# A nanobody against the helical face of CutA

An arginine projects from a helix of CutA, the divalent-cation tolerance protein of Desulfurella, and the starting nanobody surrounds it with aromatic rings and an aspartate. Glutamates lie along the same helix, and a tyrosine leads across to a patch of leucines. All structures and binding outcomes here are computed, and none has been measured.

Target sequence: MSDFVIILTTSDKKETLERIANYLVEQRLAACCQIIGLIESFYIYEGKFEHTDEYLCIIKTHSSLYNKVESAIKLLHNYKTPEIVEIDIQKLNLDYLKWMKEILNI

Starting nanobody: DVQLVESGGGLVQPGGSLRLSCVASGFTFSRSIMGWVRQAPGKGLEWVSDIYRAGRAYYADSVKGRFAISRDNAKNTLYLQMNRLKPEDTAVYYCARHSLEFLLRLARGEPIAGQGTQVTVSS

Modelled complex:
């Protein structure tokens, strides 16, 4: 089990995710951010079934940085209650692990 | 000592233009994310624009297409070109070095250090 994680967040505005990604990488809070879209999101909100188009940002970082990443996402996000989900990385190849440690200065 | 000195504000009629400057010292300007925030009378702080190391810029919806942020790393100077000014743009404008602390202060409406520069758009 590595101490590295993927953090997911979504937005209906690609530019919001671009700003988050740029911030996280430039501040060395993430080694890599990838934006996927369009995606379709299905959920219930305030008793209504919602179907919306969004973008997904995939953030690769170390678990020790989660709180800083969460704070940055919340502060830069266009939603009041953004999705922020952490997923543990069980395995990653050694060359990529070494690169991530180097970028994150860990 | 970190110092950020804003200038270039003034009184201008609606539709006019102004160019704000911010001279920075005490940190590595070329490696910093820089930005502008403003505070209108009786209102909280509002983010206006930021510019990243490689020159990628982002804008609040209220100014997109009218304002242009730029930087001159050789002069340690940040600029904001403001065109087609509206009365709603009336505010004190502050430049800032972007950081998690800055983002927290912005979200909490806490004071930004420095004098800022006053922009007044009035008939």
């Amino acid at each position: 089990m590595s101490d590295f994680v993927i953090i997911l967040t979504t937005s209906d505005k690609k530019e919001t995710l671009e700003r988050i990604a740029n911030y996280l990488v430039e501040q060395r809070l993430a080694a890599c951010c990838q934006i996927i879209g369009l995606i379709e999101s299905f959920y219930i909100y305030e008793g209504k079934f919602e179907h919306t188009d969004e973008y997904l940002c995939i953030i690769k970082t170390h678990s020790s940085l989660y709180n800083k990443v969460e704070s940055a996402i919340k502060l830069l996000h266009n939603y009041k209650t953004p999705e922020i989900v952490e997923i543990d990385i069980q395995k990653l190849n050694l060359d990529y692990l070494k690169w991530m440690k180097e970028i994150l200065n860990i | 000592d970190v110092q950020l000195v804003e200038s270039g504000g003034g009184l201008v009629q609606p539709g006019g233009s102004l160019r704000l400057s911010c001279v920075a010292s005490g940190f590595t300007f070329s490696r910093s994310i820089m930005g502008w925030v403003r505070q209108a009378p009786g209102k909280g702080l509002e983010w206006v624009s930021d510019i990243y190391r490689a020159g990628r810029a982002y804008y609040a919806d209220s100014v997109k297409g009218r304002f242009a942020i730029s930087r001159d790393n050789a002069k340690n100077t940040l600029y904001l070109q403001m065109n087609r000014l509206k009365p709603e743009d009336t505010a004190v404008y502050y430049c800032a070095r972007h950081s998690l602390e800055f983002l927290l202060r912005l979200a909490r409406g806490e004071p930004i250090a420095g004098q800022g520069t006053q922009v007044t758009v009035s008939s």

Numbering runs sequentially along each chain and follows no antibody scheme, which makes that arginine target R19.

## Around the glutamates

The first variant combines A54->K and Y58->D. Binder A54 only grazes target E26, whereas Y58 lies against E15, E18 and R19 and hydrogen-bonds to N22 and the E18 backbone. Modified in this way, the binder's predicted affinity falls sharply, and it can no longer be placed reliably on the target. Trading a ring for a carboxylate beside the glutamates is a plausible cause, though the lysine may contribute.

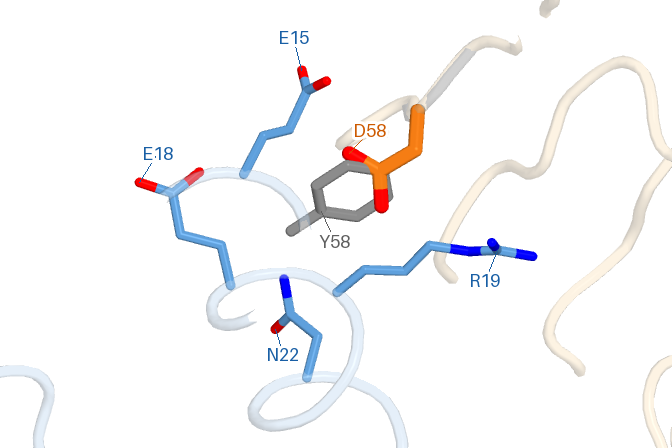
Y58->D overlaid on the earlier pose, with the old side chain gray, the new one orange and target E15, E18, R19 and N22 blue. In every panel, a dashed line is a polar contact in that particular model; some don't hold up in repeat predictions, and the text doesn't count them.

Again from the starting design, Y58->D is paired with R56->H, which replaces the binder's salt-bridge partner for target E18. The pair is predicted to weaken binding greatly, and no dependable arrangement emerges. Suspicion falls on the shared aspartate, although neither variant tests it alone.

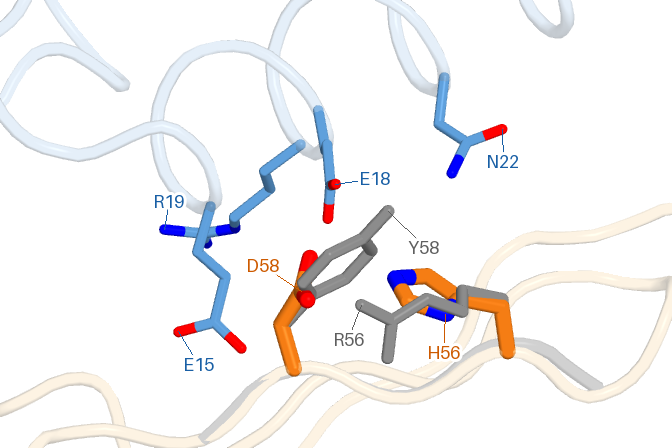
Y58->D and R56->H overlaid on the earlier pose, beside target E15, E18, R19 and N22.

Next, A54->R, at the fringe of target E26, comes with L100->W. Binder L100 rests against target K68 and S71 and makes a backbone hydrogen bond to Y23. With these mutations, the modelled complex seems far more loosely bound, and its geometry is too uncertain to read. The indole may be too bulky for this spot, but its effect cannot be separated from the arginine's.

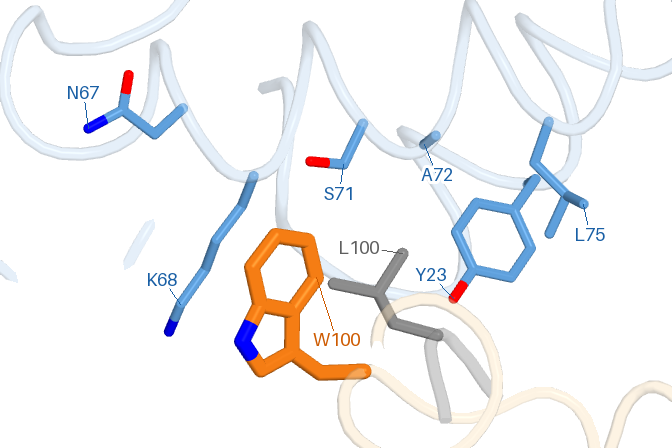
L100->W among target Y23, N67, K68, S71, A72 and L75.

R31->Q and R53->K replace two binder arginines. R31 has no persistent contact, while R53 leans on target E26 and hydrogen-bonds to it through its own backbone. This variant is predicted to leave the binder better able to bind, and it becomes the running best. Q31 stays clear of the target and K53 keeps only the backbone bond, while binder L103 loses touch with target L76. These contacts do not explain the gain.

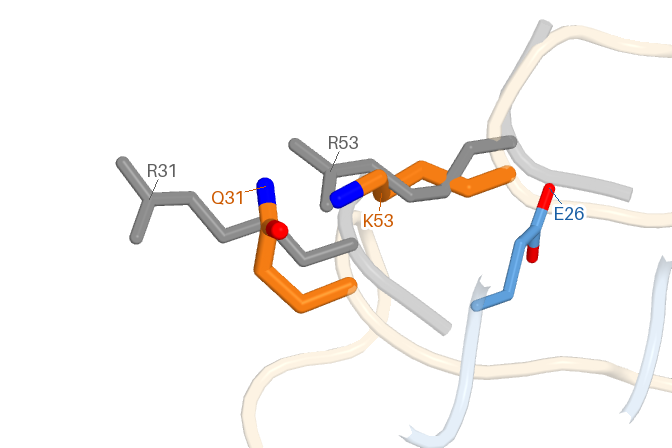
R53->K and R31->Q, shown with target E26.

## The central helix and the leucine patch

Y52->V shrinks a binder side chain that spans target R19, N22, Y23 and E26 and hydrogen-bonds to the R19 backbone. With this mutation, the computed affinity falls. Of those partners, valine reaches only N22, and contacts shuffle elsewhere, with binder L100 leaving target K68 and A72. A short branched side chain probably cannot cover the helix as the ring does.

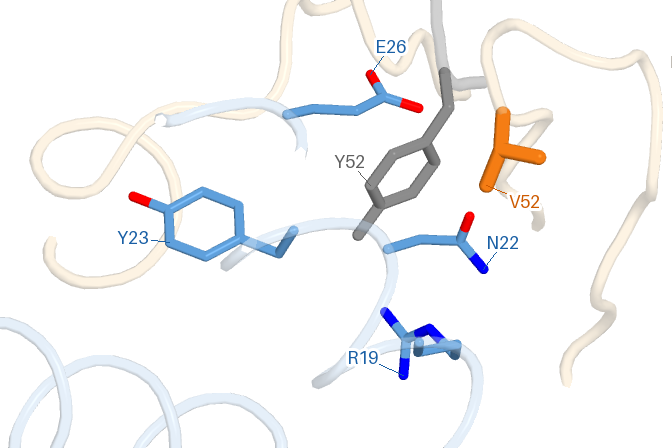
Y52->V against target R19, N22, Y23 and E26.

L104->K and R108->L change the rim, where binder L104 touches target L75 and R108 has no lasting partner. The binder so modified holds about steady in predicted affinity, and neither mutation is kept. K104 still lies against L75, presumably because its methylene chain can stand in for leucine while the charge stays in solvent.

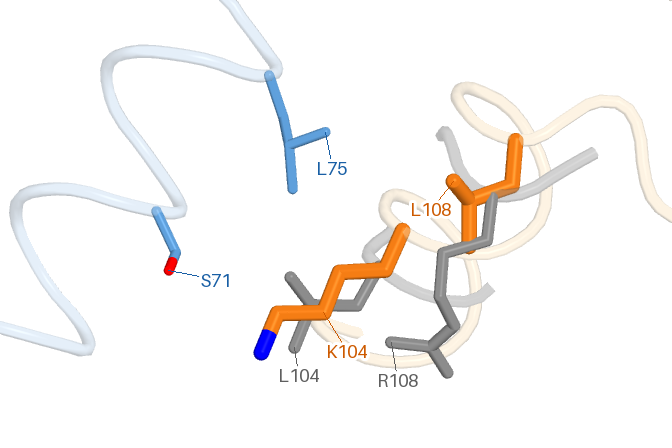
L104->K and R108->L near target S71 and L75.

K53->I and Y58->F come together. Binder K53 holds target E26 through its backbone, and Y58 covers E15, E18 and R19 while hydrogen-bonding to N22. The pair strengthens predicted binding and is carried into the running best. F58 covers the same residues without the hydrogen bond. I53 keeps the backbone bond and adds packing against E26, which also gains a bond from the backbone of binder A54. The hydroxyl at 58 looks dispensable and the hold on E26 looks firmer, but neither mutation can take sole credit.

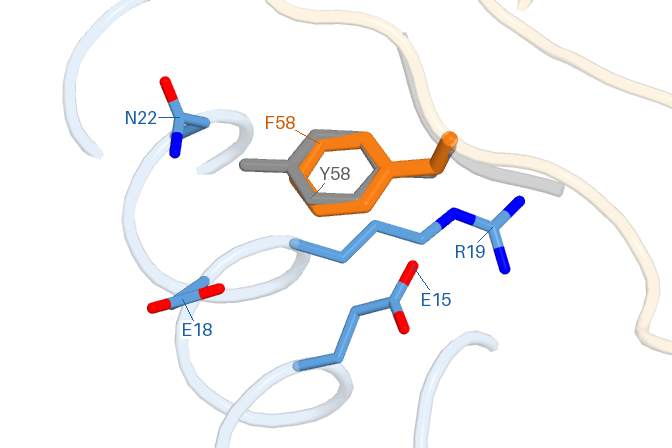
Y58->F beside target E15, E18, R19 and N22.

F58->Q replaces that ring over target E15, E18 and R19, and L100->M accompanies it, changing the leucine that sits on K68, S71 and A72 and bonds to Y23. With both, the computed complex seems much more loosely bound, with no trustworthy placement of the binder. Flexible side chains may fit these surfaces less well than the ring and branched leucine, and either mutation could be responsible.

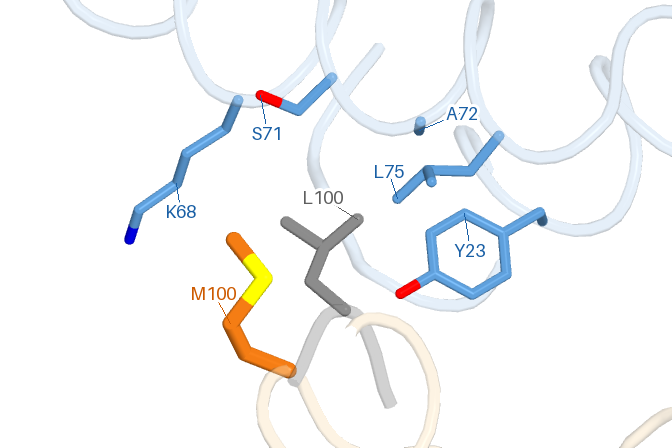
L100->M overlaid on the earlier pose, with target Y23, K68, S71, A72 and L75.

I33->V trims one carbon from a binder residue nestled against target Y23 and Q27. The variant is expected to leave the binder less able to bind. Valine merely brushes Y23, E26 and Q27, and binder L103 loses its contact with target L76. Isoleucine's extra reach appears to be needed to close the gap.

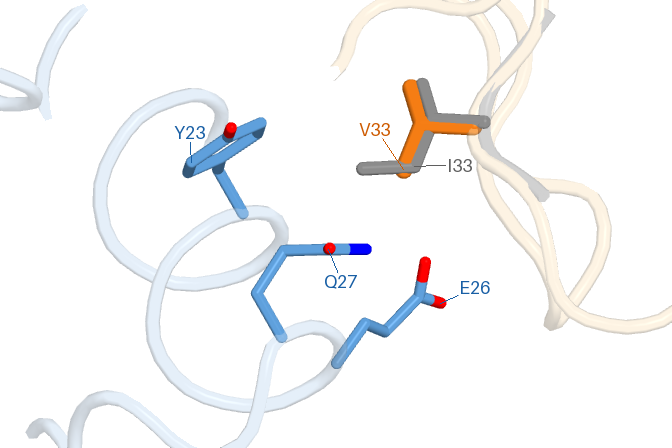
I33->V beside target Y23, E26 and Q27.

## The rings around the arginine

I53->N and F58->Q put amides in place of the binder's hydrophobic contacts with target E26 and with E15, E18 and R19, respectively. With this pair, predicted affinity drops steeply, and the binder has no well-defined position. F58->Q has now fared badly with two different partners, which suggests that the ring matters, though it does not clear N53.

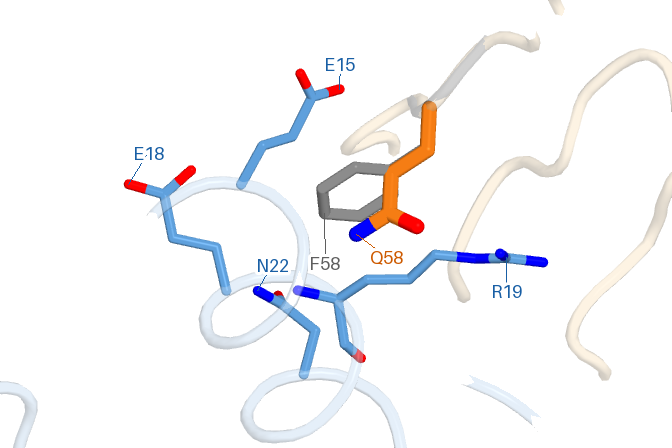
F58->Q overlaid on the earlier pose, with target E15, E18, R19 and N22.

Y52->W enlarges the binder ring lying across target R19, N22, Y23 and E26. Through this one mutation, the binder suffers a large fall in predicted affinity. There is no reliable complex to inspect, but since valine also did worse, the site seems sized for a six-membered ring.

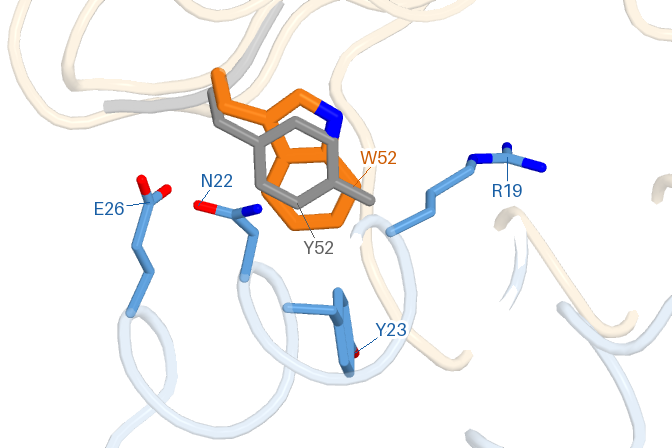
Y52->W against target R19, N22, Y23 and E26.

D50->L and F58->D alter two neighbours of target R19. Binder D50 forms a salt bridge with it, and F58 covers it along with E15 and E18. Together they weaken modelled binding severely, and the nanobody shifts. L50 meets target Y23, D58 retains only R19, binder Y52 leaves R19 and N22, and binder W47 picks up L75 and L76. Removing both the salt bridge and a ring probably undoes the arrangement that holds the binder in register.

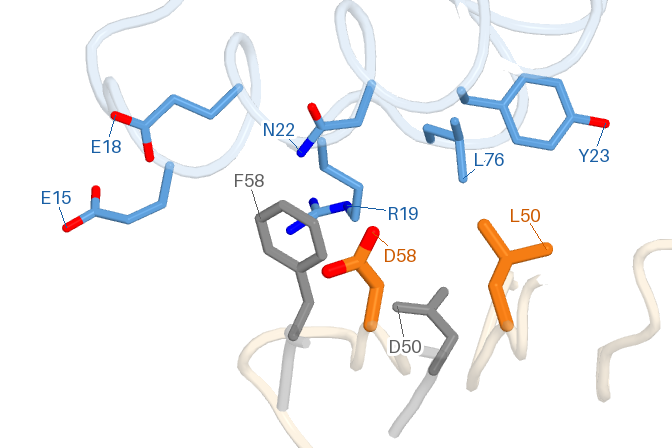
F58->D and D50->L among target E15, E18, R19, N22, Y23 and L76.

## The rim and the core beside it

R56->K and L104->K put lysines at two edges. Binder R56 lies against target E18 and forms a salt bridge with it, while L104 touches L75. With these mutations, the predicted complex seems about as tightly bound, so the running best stands. K56 only skims E18 and N22, and K104 only skims S71 and L75, which suggests that the original contacts contribute little.

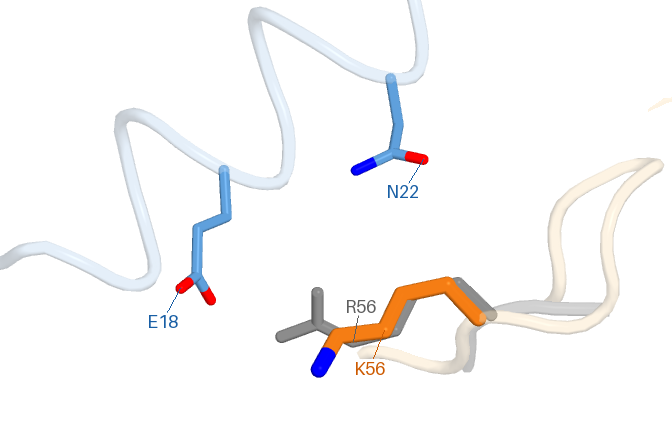
R56->K near target E18 and N22.

Y52->F removes the hydroxyl from the binder ring over target R19, N22, Y23 and E26. This variant is predicted to bind better and becomes the running best. Phenylalanine keeps all the same neighbours. The tyrosine had already lost its original hydrogen bond to the R19 backbone, so the gain may come from no longer burying an unpaired polar group.

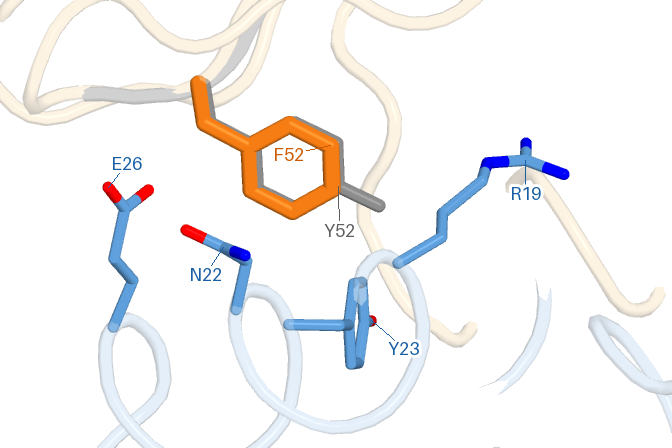
Y52->F against target R19, N22, Y23 and E26.

D50->E and R56->H change the binder's salt-bridge partners for target R19 and E18, respectively. With them, computed affinity stays roughly where it was, and neither is kept. E50 preserves the bridge and also touches and hydrogen-bonds to Y23, while H56 turns to bond with N22. Elsewhere, binder D61 loses its bridge to target K13, and the backbone bond to Y23 passes from binder L100 to H98. The gains and losses may cancel.

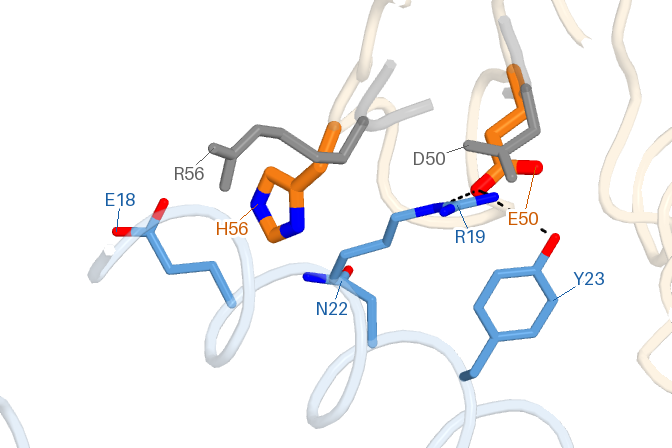
D50->E and R56->H with target E18, R19, N22 and Y23.

A107->Y puts a large ring where the binder scarcely reaches target L75. The modified binder's predicted affinity holds about steady, and the alanine stays. Y107 does settle against L75, but extra contact at this edge apparently adds little.

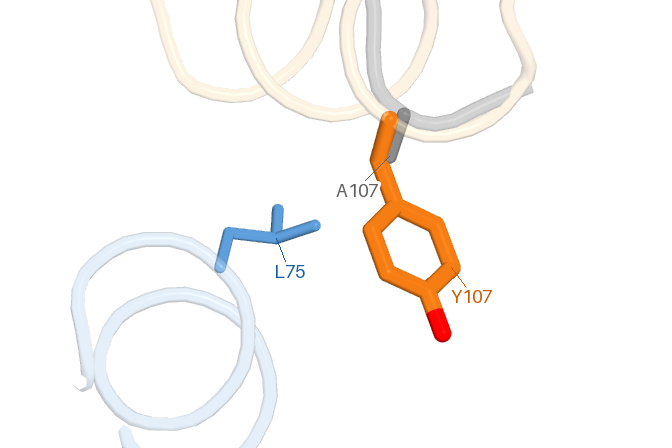
A107->Y beside target L75.

## The whole interface

The best design overall carries R31->Q, Y52->F, R53->I (by way of lysine) and Y58->F. It is predicted to bind far better than the starting nanobody, with a confidently modelled interface.

Final sequence: DVQLVESGGGLVQPGGSLRLSCVASGFTFSQSIMGWVRQAPGKGLEWVSDIFIAGRAFYADSVKGRFAISRDNAKNTLYLQMNRLKPEDTAVYYCARHSLEFLLRLARGEPIAGQGTQVTVSS

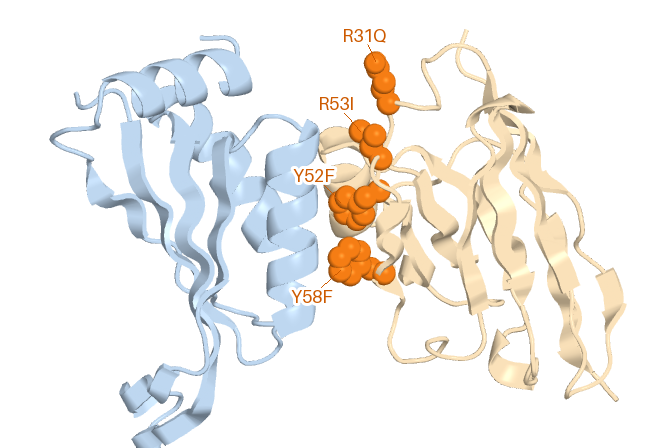
The final complex, with the target pale blue, the binder pale orange and the side chains that differ from the start as orange spheres.

The predictions favor a binder that lays snug hydrophobic side chains along the target helix from E15 to Q27, charged though that helix is. Phenylalanine does best among the residues tried at binder position 52 and also suits 58. Those rings join binder W47 around target R19, with an acidic residue at 50 supplying the salt bridge. Isoleucine suits position 33, against target Y23 and Q27, and position 53, where the binder's backbone holds E26. Binder L100 and L103 cover the neighbouring patch from target K68 to L76, although 103 was never varied and 100 changed only alongside other mutations.

Binder positions 56, 104, 107 and 108 appear tolerant and offer no predicted gain from the substitutions tried. The predictions argue against shortening 33, against either valine or tryptophan at 52 and, on the evidence of paired mutations, against aspartate or glutamine in place of the ring at 58. Replacing L100 or removing the charge at 50 also calls for caution.